User: The target is a dinitrogenase iron-molybdenum cofactor biosynthesis domain-containing protein from Desulfurococcus: MRYVLFTMRDGRISGFKLASEVVLYNIEENKPEKSIRNTGIETLEELIEEYDTWLLFTREISGEDKELVEEMGVKVVVTSLETIDEVIGEFFTG

The starting binder is a nanobody, numbered sequentially: EVQLVESGGGLVQAGGSLRLSCVASGITISGARLAWYRQPPGNERDWVATIGKTQTLYADSVKGRFTVSRDNAKNTLYLQMNSLEPEDTATYYCWDIRNKIWGQGTLVTVSS

In silico complex, binder last:
């Protein structure tokens, strides 16, 4: 469990459908690993399979989309925190 | 040296409650980022909860039934488990995210 995902728009954590990019974050190295502007389900699934990923942080997600994402082997976390740095500082590092 | 020691596991009837402890040494729990995991018999370890600075994240399967808390004076992380189900049967581990240290685990068996 070395990576987490963020759905992002305009530098802020976004709703799942509103995302303009997905950021893959390396928890062990405390840095972004990848940023992907193609937010399609197939692209997300390939990221999850290629990387040891277990959480996806988003502002909002429908029940249907949540089920689809969780079938890929990640847990969806809905958060009101606005930035990646806030989430990382809250849950993973100081 | 960082060490985590879980305790409090045992046999409990479905619908019952149990509190697990994770005693930390070599770190100060108030600033630590810790998680609870569980490993059902014959299965992989499964994420249960992560305690952050001000918020706690829970897996959907335990939300509303399990509560994580800290006791800074005892340097201990707790997992309060209520409304236990046979599917909660597992060895429970605490995990230090920063130091990548697992405890030895404590077995919880929920009988029907």
């Amino acid at each position: 469990m070395r990576y987490v995902l963020f759905t992002m728009r305009d530098g802020r954590i976004s709703g799942f459908k509103l995302a303009s990019e997905v950021v893959l974050y390396n928890i062990e190295e405390n840095k972004p690993e990848k940023s992907i502007r193609n937010t399609g389900i197939e692209t997300l699934e390939e990221l999850i399979e290629e990387y040891d990923t277990w959480l996806l942080f988003t502002r909002e997600i429908s029940g249907e989309d949540k089920e689809l994402v969780e079938e890929m082997g990640v847990k969806v976390v809905v958060t009101s925190l606005e930035t990646i740095d806030e989430v990382i500082g809250e849950f993973f590092t100081g | 040296e960082v060490q985590l020691v879980e305790s409090g596991g045992g046999l409990v009837q479905a619908g019952g409650s149990l509190r697990l402890s994770c005693v930390a040494s070599g770190i100060t729990i108030s600033g630590a980022r810790l998680a609870w995991y569980r490993q059902p018999p014959g299965n992989e370890r499964d994420w249960v909860a992560t305690i952050g600075k001000t918020q706690t994240l829970y897996a959907d399967s335990v939300k509303g039934r399990f509560t994580v808390s800290r006791d800074n004076a005892k340097n201990t992380l707790y997992l309060q488990m209520n409304s236990l189900e046979p599917e909660d049967t597992a060895t429970y581990y605490c995990w230090d995210i920063r130091n990548k240290i697992w405890g030895q685990g404590t077995l919880v068996t929920v009988s029907s």

Where does it sit?

Advisor: Against the target's C-terminal end, Gly89 to Gly94, and a neighboring hydrophobic patch including Trp54, Leu55, Phe57 and Val77. All structures and binding effects here are computed, with nothing measured. Each binder mutant is compared with the baseline, the best design so far.

User: What about serine in place of Arg33, tyrosine for Gly52 and glutamine for Thr56? Arg33 hydrogen-bonds to the target's backbone and packs against its Phe91 and Phe92; Gly52 grazes target Glu90 and Phe91; Thr56 lacks steady contacts.

Advisor: Together they are predicted to diminish binding greatly. No reliable pose emerges. Serine probably cannot match arginine's reach, and tyrosine may not fit.

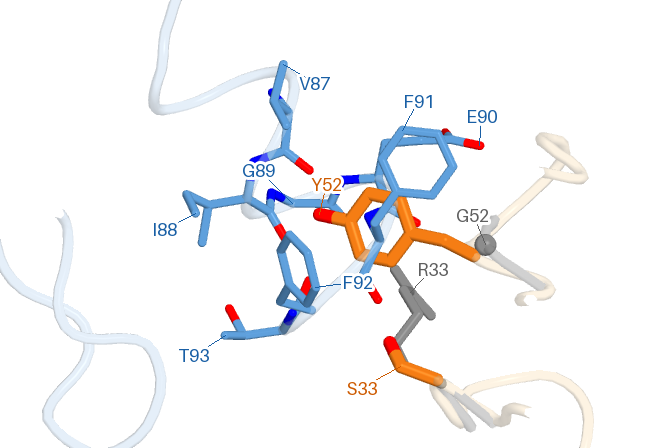
Ser33 and Tyr52 overlaid on the baseline pose near target Glu90 to Thr93, with old side chains gray, new ones orange and target residues blue. These views use one predicted model apiece and draw its polar contacts as dashes; the text follows the consensus of the predictions, so the two can differ.

User: Serine in place of Thr56 and phenylalanine for Tyr58, neither in steady contact?

Advisor: The pair is predicted to boost binding and becomes the baseline. Ser56 only brushes target Phe91 and Phe58 makes no steady contact, leaving the gain unexplained.

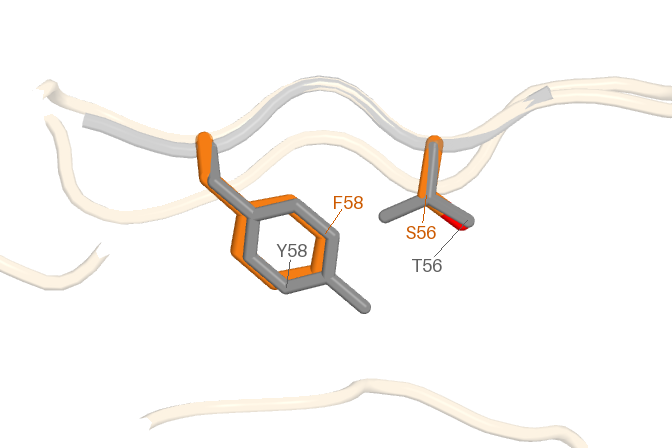
Ser56 and Phe58, with no target residue near enough to draw.

User: Isoleucine in place of CDR2's Leu57, which rests on target Phe57, Val77 and Phe91?

Advisor: A boost is predicted, so Ile57 stays. It touches the same residues; its earlier branch point may suit this hydrophobic patch better.

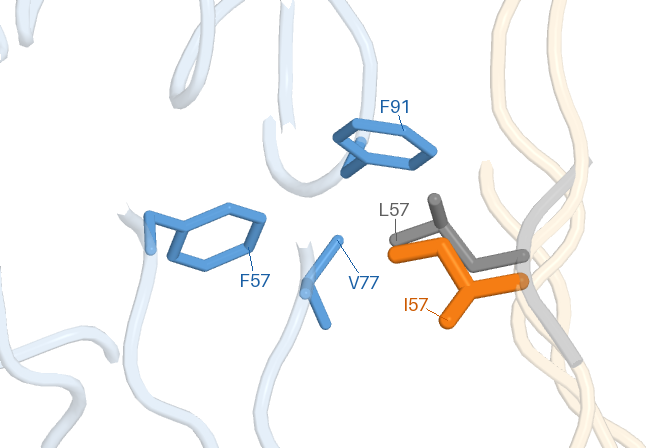
Ile57 beside target Phe57, Val77 and Phe91.

User: Serine in place of that Ile57, and valine for CDR3's Ile97, which touches target Phe92?

Advisor: Predicted binding diminishes sharply, with no dependable pose. Both mutations remove hydrophobic surface, probably leaving the target's rings less covered.

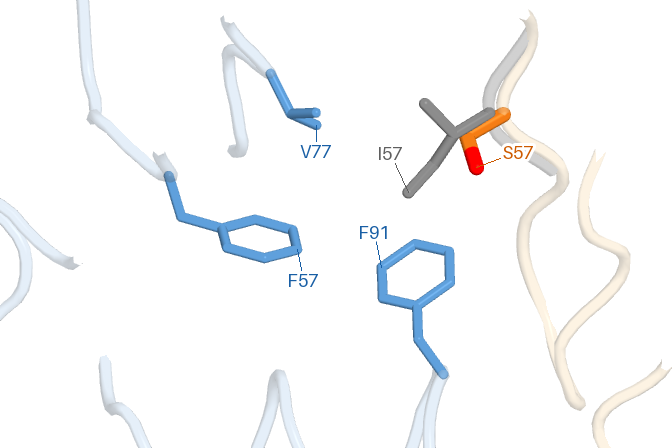
Ser57 overlaid on the baseline pose by target Phe57, Val77 and Phe91.

User: Glycine in place of Lys53, serine for Thr54 and aspartate for Ser56? The first two hydrogen-bond to target Glu90; Ser56 skims target Phe91.

Advisor: This mutant is predicted to diminish binding. Ser54 keeps its bonds, but Gly53 loses one and Asp56 has no steady contact. Glycine may loosen the loop, and the added net negative charge may sit poorly near the target's glutamate.

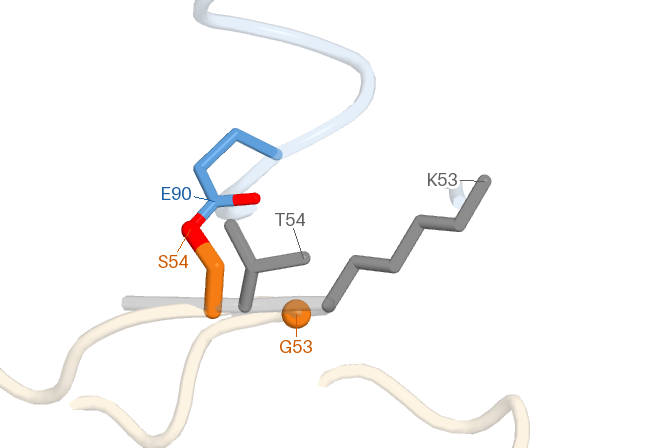
Gly53 and Ser54 beside target Glu90.

User: Tyrosine in place of Arg33, isoleucine for Thr50 and valine for Ile57? Arg33 bonds to the backbone of target Gly89, Glu90 and Thr93, Thr50 touches target Phe91, and Ile57 covers the hydrophobic patch.

Advisor: The prediction is diminished binding. Tyr33 bonds only to target Phe92's backbone, and Val57 loses target Phe57. Ile50 gains target Leu55, apparently too little to compensate.

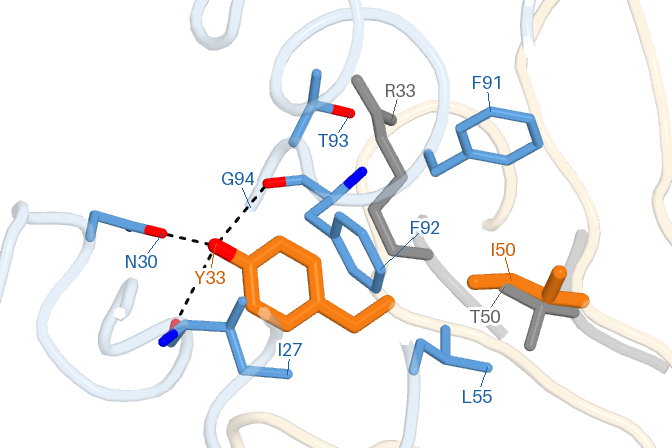
Tyr33 and Ile50 near target Leu55, Phe91 and Phe92, with the old binder overlaid on the new pose.

User: Asparagine in place of CDR1's Gly31, which grazes target Gly94?

Advisor: Predicted binding is essentially unchanged, and the baseline stands. Asn31 finds no steady partner, suggesting a peripheral position.

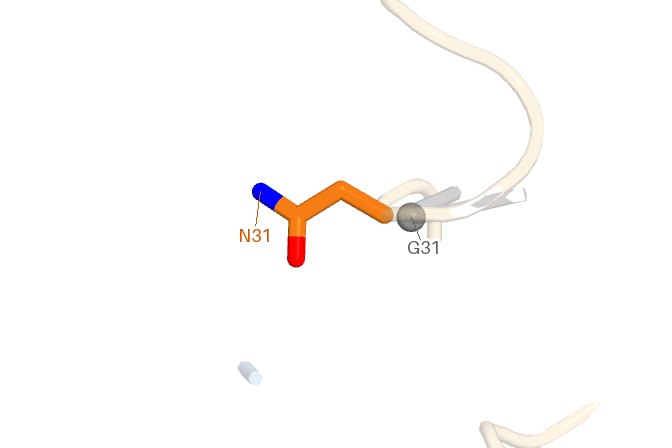
Asn31, with no target residue within drawing range.

User: Methionine in place of Ile97, which lies against target Phe92?

Advisor: It is predicted to diminish binding, although Met97 also reaches target Ile27 and Trp54. Ordering a flexible side chain may cost more than those contacts repay.

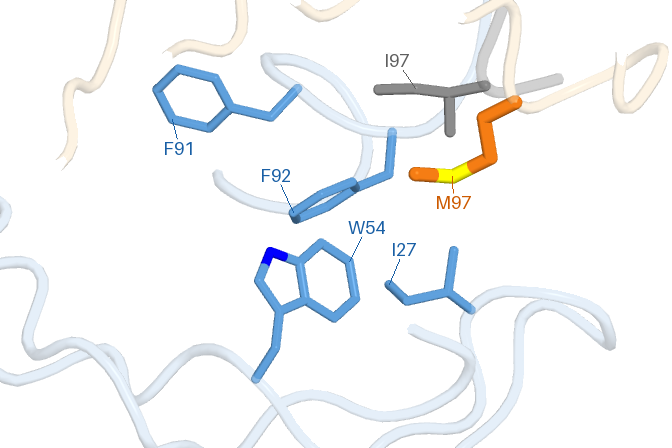
Met97 among target Ile27, Trp54 and Phe92.

User: Histidine in place of Ile57, on the hydrophobic patch, and glutamate for Phe58, which here brushes target Lys75?

Advisor: These are predicted to diminish binding severely, and no credible pose remains. Polar histidine probably suits the patch poorly, though glutamate may share responsibility.

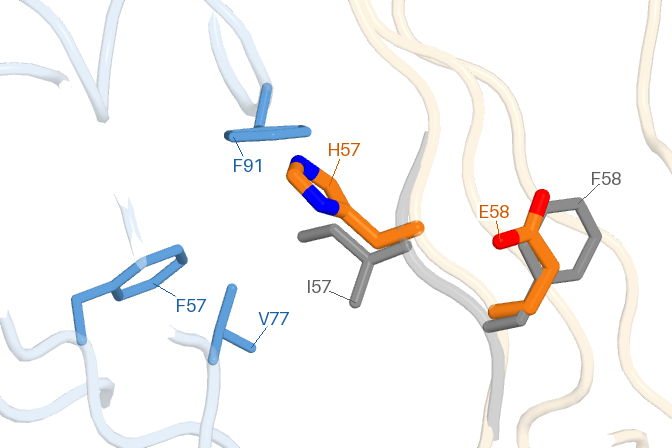
His57 and Glu58 overlaid on the baseline pose near target Phe57, Val77 and Phe91.

User: Alanine in place of Gly31, glycine for Arg33 and tyrosine for Ile97? They respectively graze the target's Gly94, grip its terminal backbone and touch its Phe92.

Advisor: The trio is predicted to boost binding, making a new baseline. Ala31 brushes target Thr93, Gly33 forms a backbone hydrogen bond with target Phe91, and Tyr97 meets target Ile27, Trp54 and Phe92. Those are methionine's partners too, but a rigid ring may fit better. No single mutation can be credited.

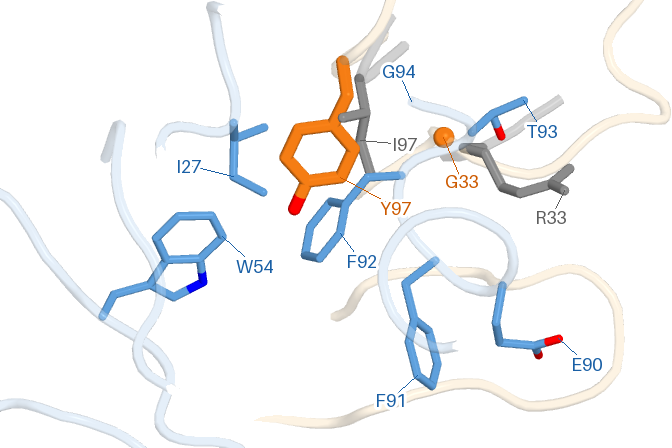
Gly33 and Tyr97 near target Ile27, Trp54, Phe91 and Phe92.

User: Leucine in place of Gly52, lysine for Tyr97 and isoleucine for Arg98? Gly52 skims target Glu90 and Phe91, Tyr97 lies against those hydrophobic partners, and Arg98 touches target Thr93.

Advisor: Binding is predicted to diminish drastically, with no trustworthy pose. Leucine may crowd CDR2, while lysine would bring charge into hydrophobic surroundings.

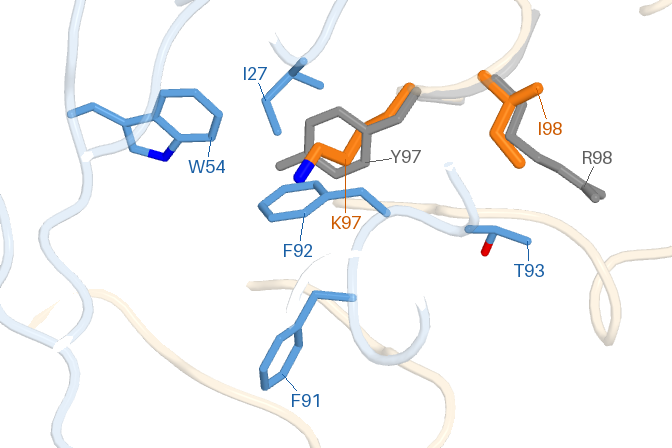
Lys97 and Ile98 overlaid on the baseline pose near target Trp54, Phe92 and Thr93.

User: Arginine in place of Ser56, which only brushes target Phe91?

Advisor: That is predicted to diminish binding greatly. Arg56 finds no steady partner, yet the pose shifts and the binder's framework Trp47 loses target Trp54 and Leu55. A long, charged side chain may disturb how CDR2 sits.

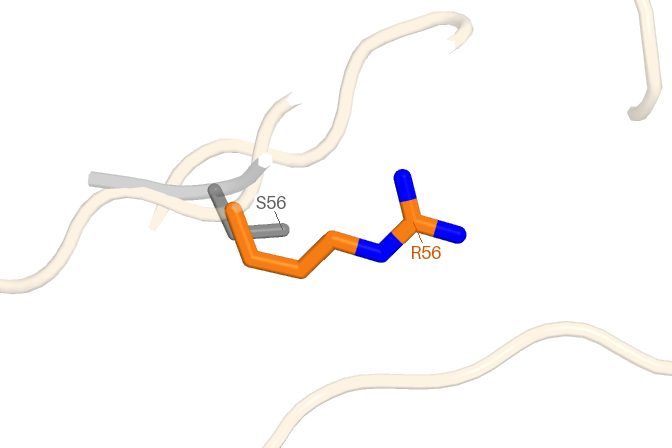
Arg56, with the old binder overlaid on the new pose and no target residue close enough to draw.

User: Leucine in place of Ile51, which grazes target Phe91, and methionine for Ile57 on the hydrophobic patch?

Advisor: Diminished binding is predicted. Leu51 has no steady contact, while Met57 keeps isoleucine's partners, so shape or flexibility may be the difference.

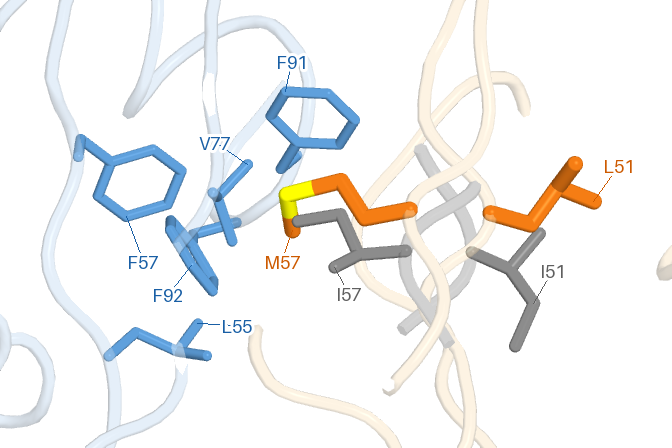
Leu51 and Met57 near target Phe57, Val77 and Phe91.

User: Phenylalanine in place of Ala32 and tryptophan for Ile57, both of which pack against target Phe91?

Advisor: The pair is predicted to diminish binding steeply. No convincing pose appears, perhaps because these spaces cannot hold large rings.

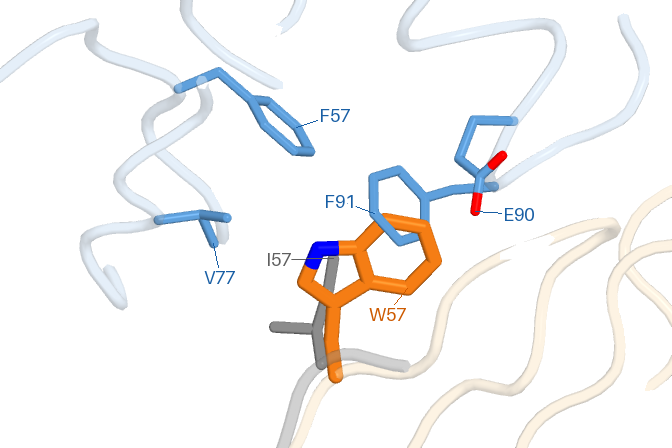
Trp57 overlaid on the baseline pose by target Phe57, Val77 and Phe91.

User: Isoleucine in place of Gly52, which lightly touches target Glu90 and Phe91?

Advisor: Predicted binding diminishes. The binder adopts a different pose, with Ile52 against target Trp54, Leu55, Phe91 and Phe92. With the tyrosine and leucine mutants, this suggests the baseline pose has no room for bulk here.

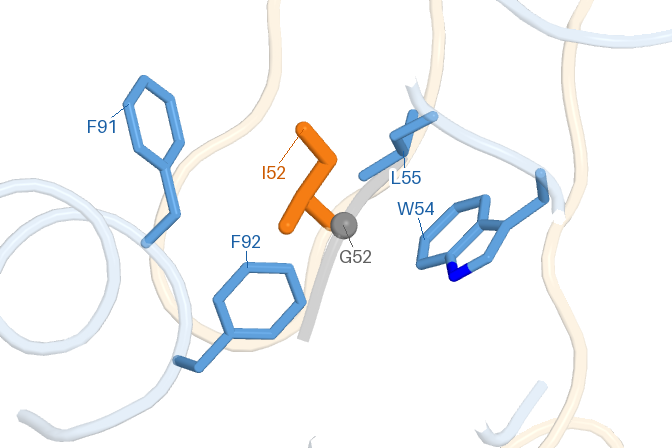
Ile52 near target Trp54, Leu55, Phe91 and Phe92, with the old binder overlaid on the new pose.

User: Phenylalanine in place of Thr50, which rests on target Phe91?

Advisor: It is predicted to diminish binding substantially. Phe50 adds target Trp54, Leu55 and Phe92, but binder Trp47 loses the first two and binder Ile57 loses target Phe57. The ring seems to gain contacts at its neighbors' expense.

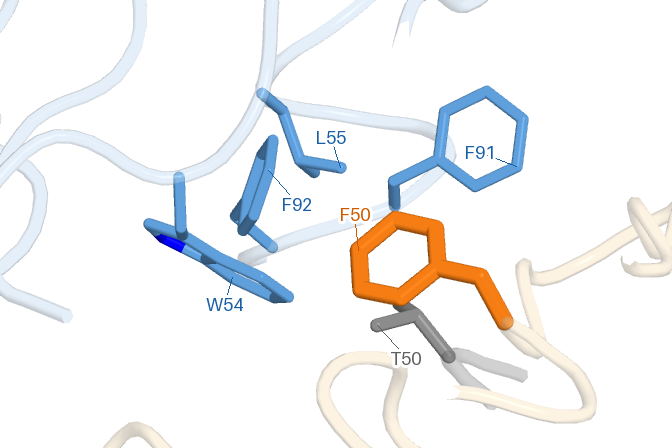
Phe50 among target Trp54, Leu55, Phe91 and Phe92.

User: Isoleucine in place of Gly33, tyrosine for Thr50 and arginine for Tyr97? The first two contact target Phe91; Tyr97 touches target Ile27, Trp54 and Phe92.

Advisor: Together they are predicted to diminish binding. Ile33 packs along the target's terminus, and Tyr50 and Arg97 hydrogen-bond to its backbone. However, Arg97 gives up target Trp54 and binder Trp47 loses target Leu55, which may outweigh those gains.

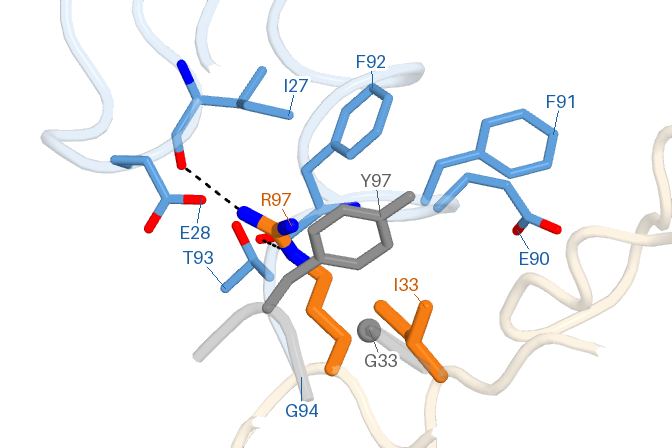
Ile33 and Arg97 near target Ile27, Phe91 and Phe92.

User: Arginine in place of Gly33, which shares a backbone hydrogen bond with target Phe91?

Advisor: This is predicted to boost binding greatly and becomes the baseline. Arg33 bonds to the backbone of target Gly89 and Glu90 and packs against its Phe91 and Phe92. Its positive tip likely suits the carbonyls exposed at the helix end. The earlier trio therefore probably gained through Tyr97, Ala31 or both, despite losing arginine.

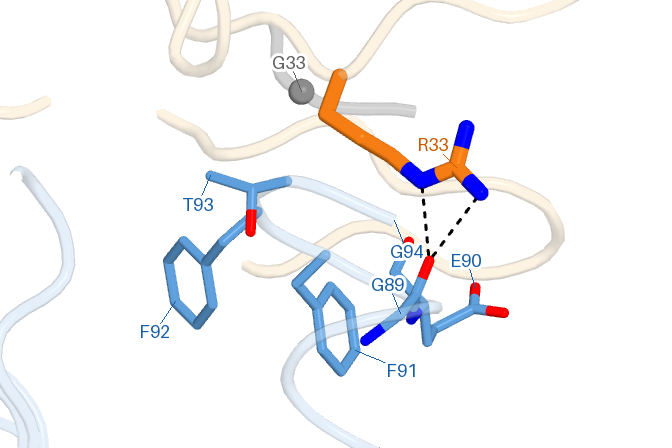
Arg33 beside target Gly89, Glu90, Phe91 and Phe92.

User: Which design is best overall?

Advisor: That last mutant: EVQLVESGGGLVQAGGSLRLSCVASGITISAARLAWYRQPPGNERDWVATIGKTQSIFADSVKGRFTVSRDNAKNTLYLQMNSLEPEDTATYYCWDYRNKIWGQGTLVTVSS

It carries Ala31, Ser56, Ile57, Phe58 and Tyr97, with Arg33 restored, and is predicted to bind far better than the start.

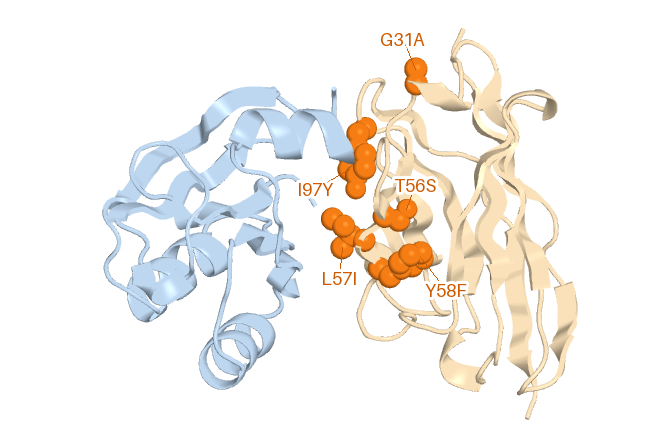
The final complex, target pale blue and binder pale orange, with side chains that differ from the start as orange spheres.

User: What does this target want from a binder?

Advisor: The predictions favor polar contacts at its helix end, surrounded by well-fitted hydrophobic packing. Binder Arg33 bonds to the exposed backbone, while binder residues 53 to 55 hydrogen-bond with target Glu90. Compact, branched Ile57 covers target Phe57, Val77 and Phe91. Aromatic Tyr97, never tested alone, meets target Trp54 and Phe92, and framework Trp47 lies on target Trp54 and Leu55.

On the binder, the predictions favor keeping Thr50, Gly52 and Ser56 small, and avoiding charge at 56 and 97 and polar or bulky residues at 57. Extra contacts are not enough, especially when they displace existing ones.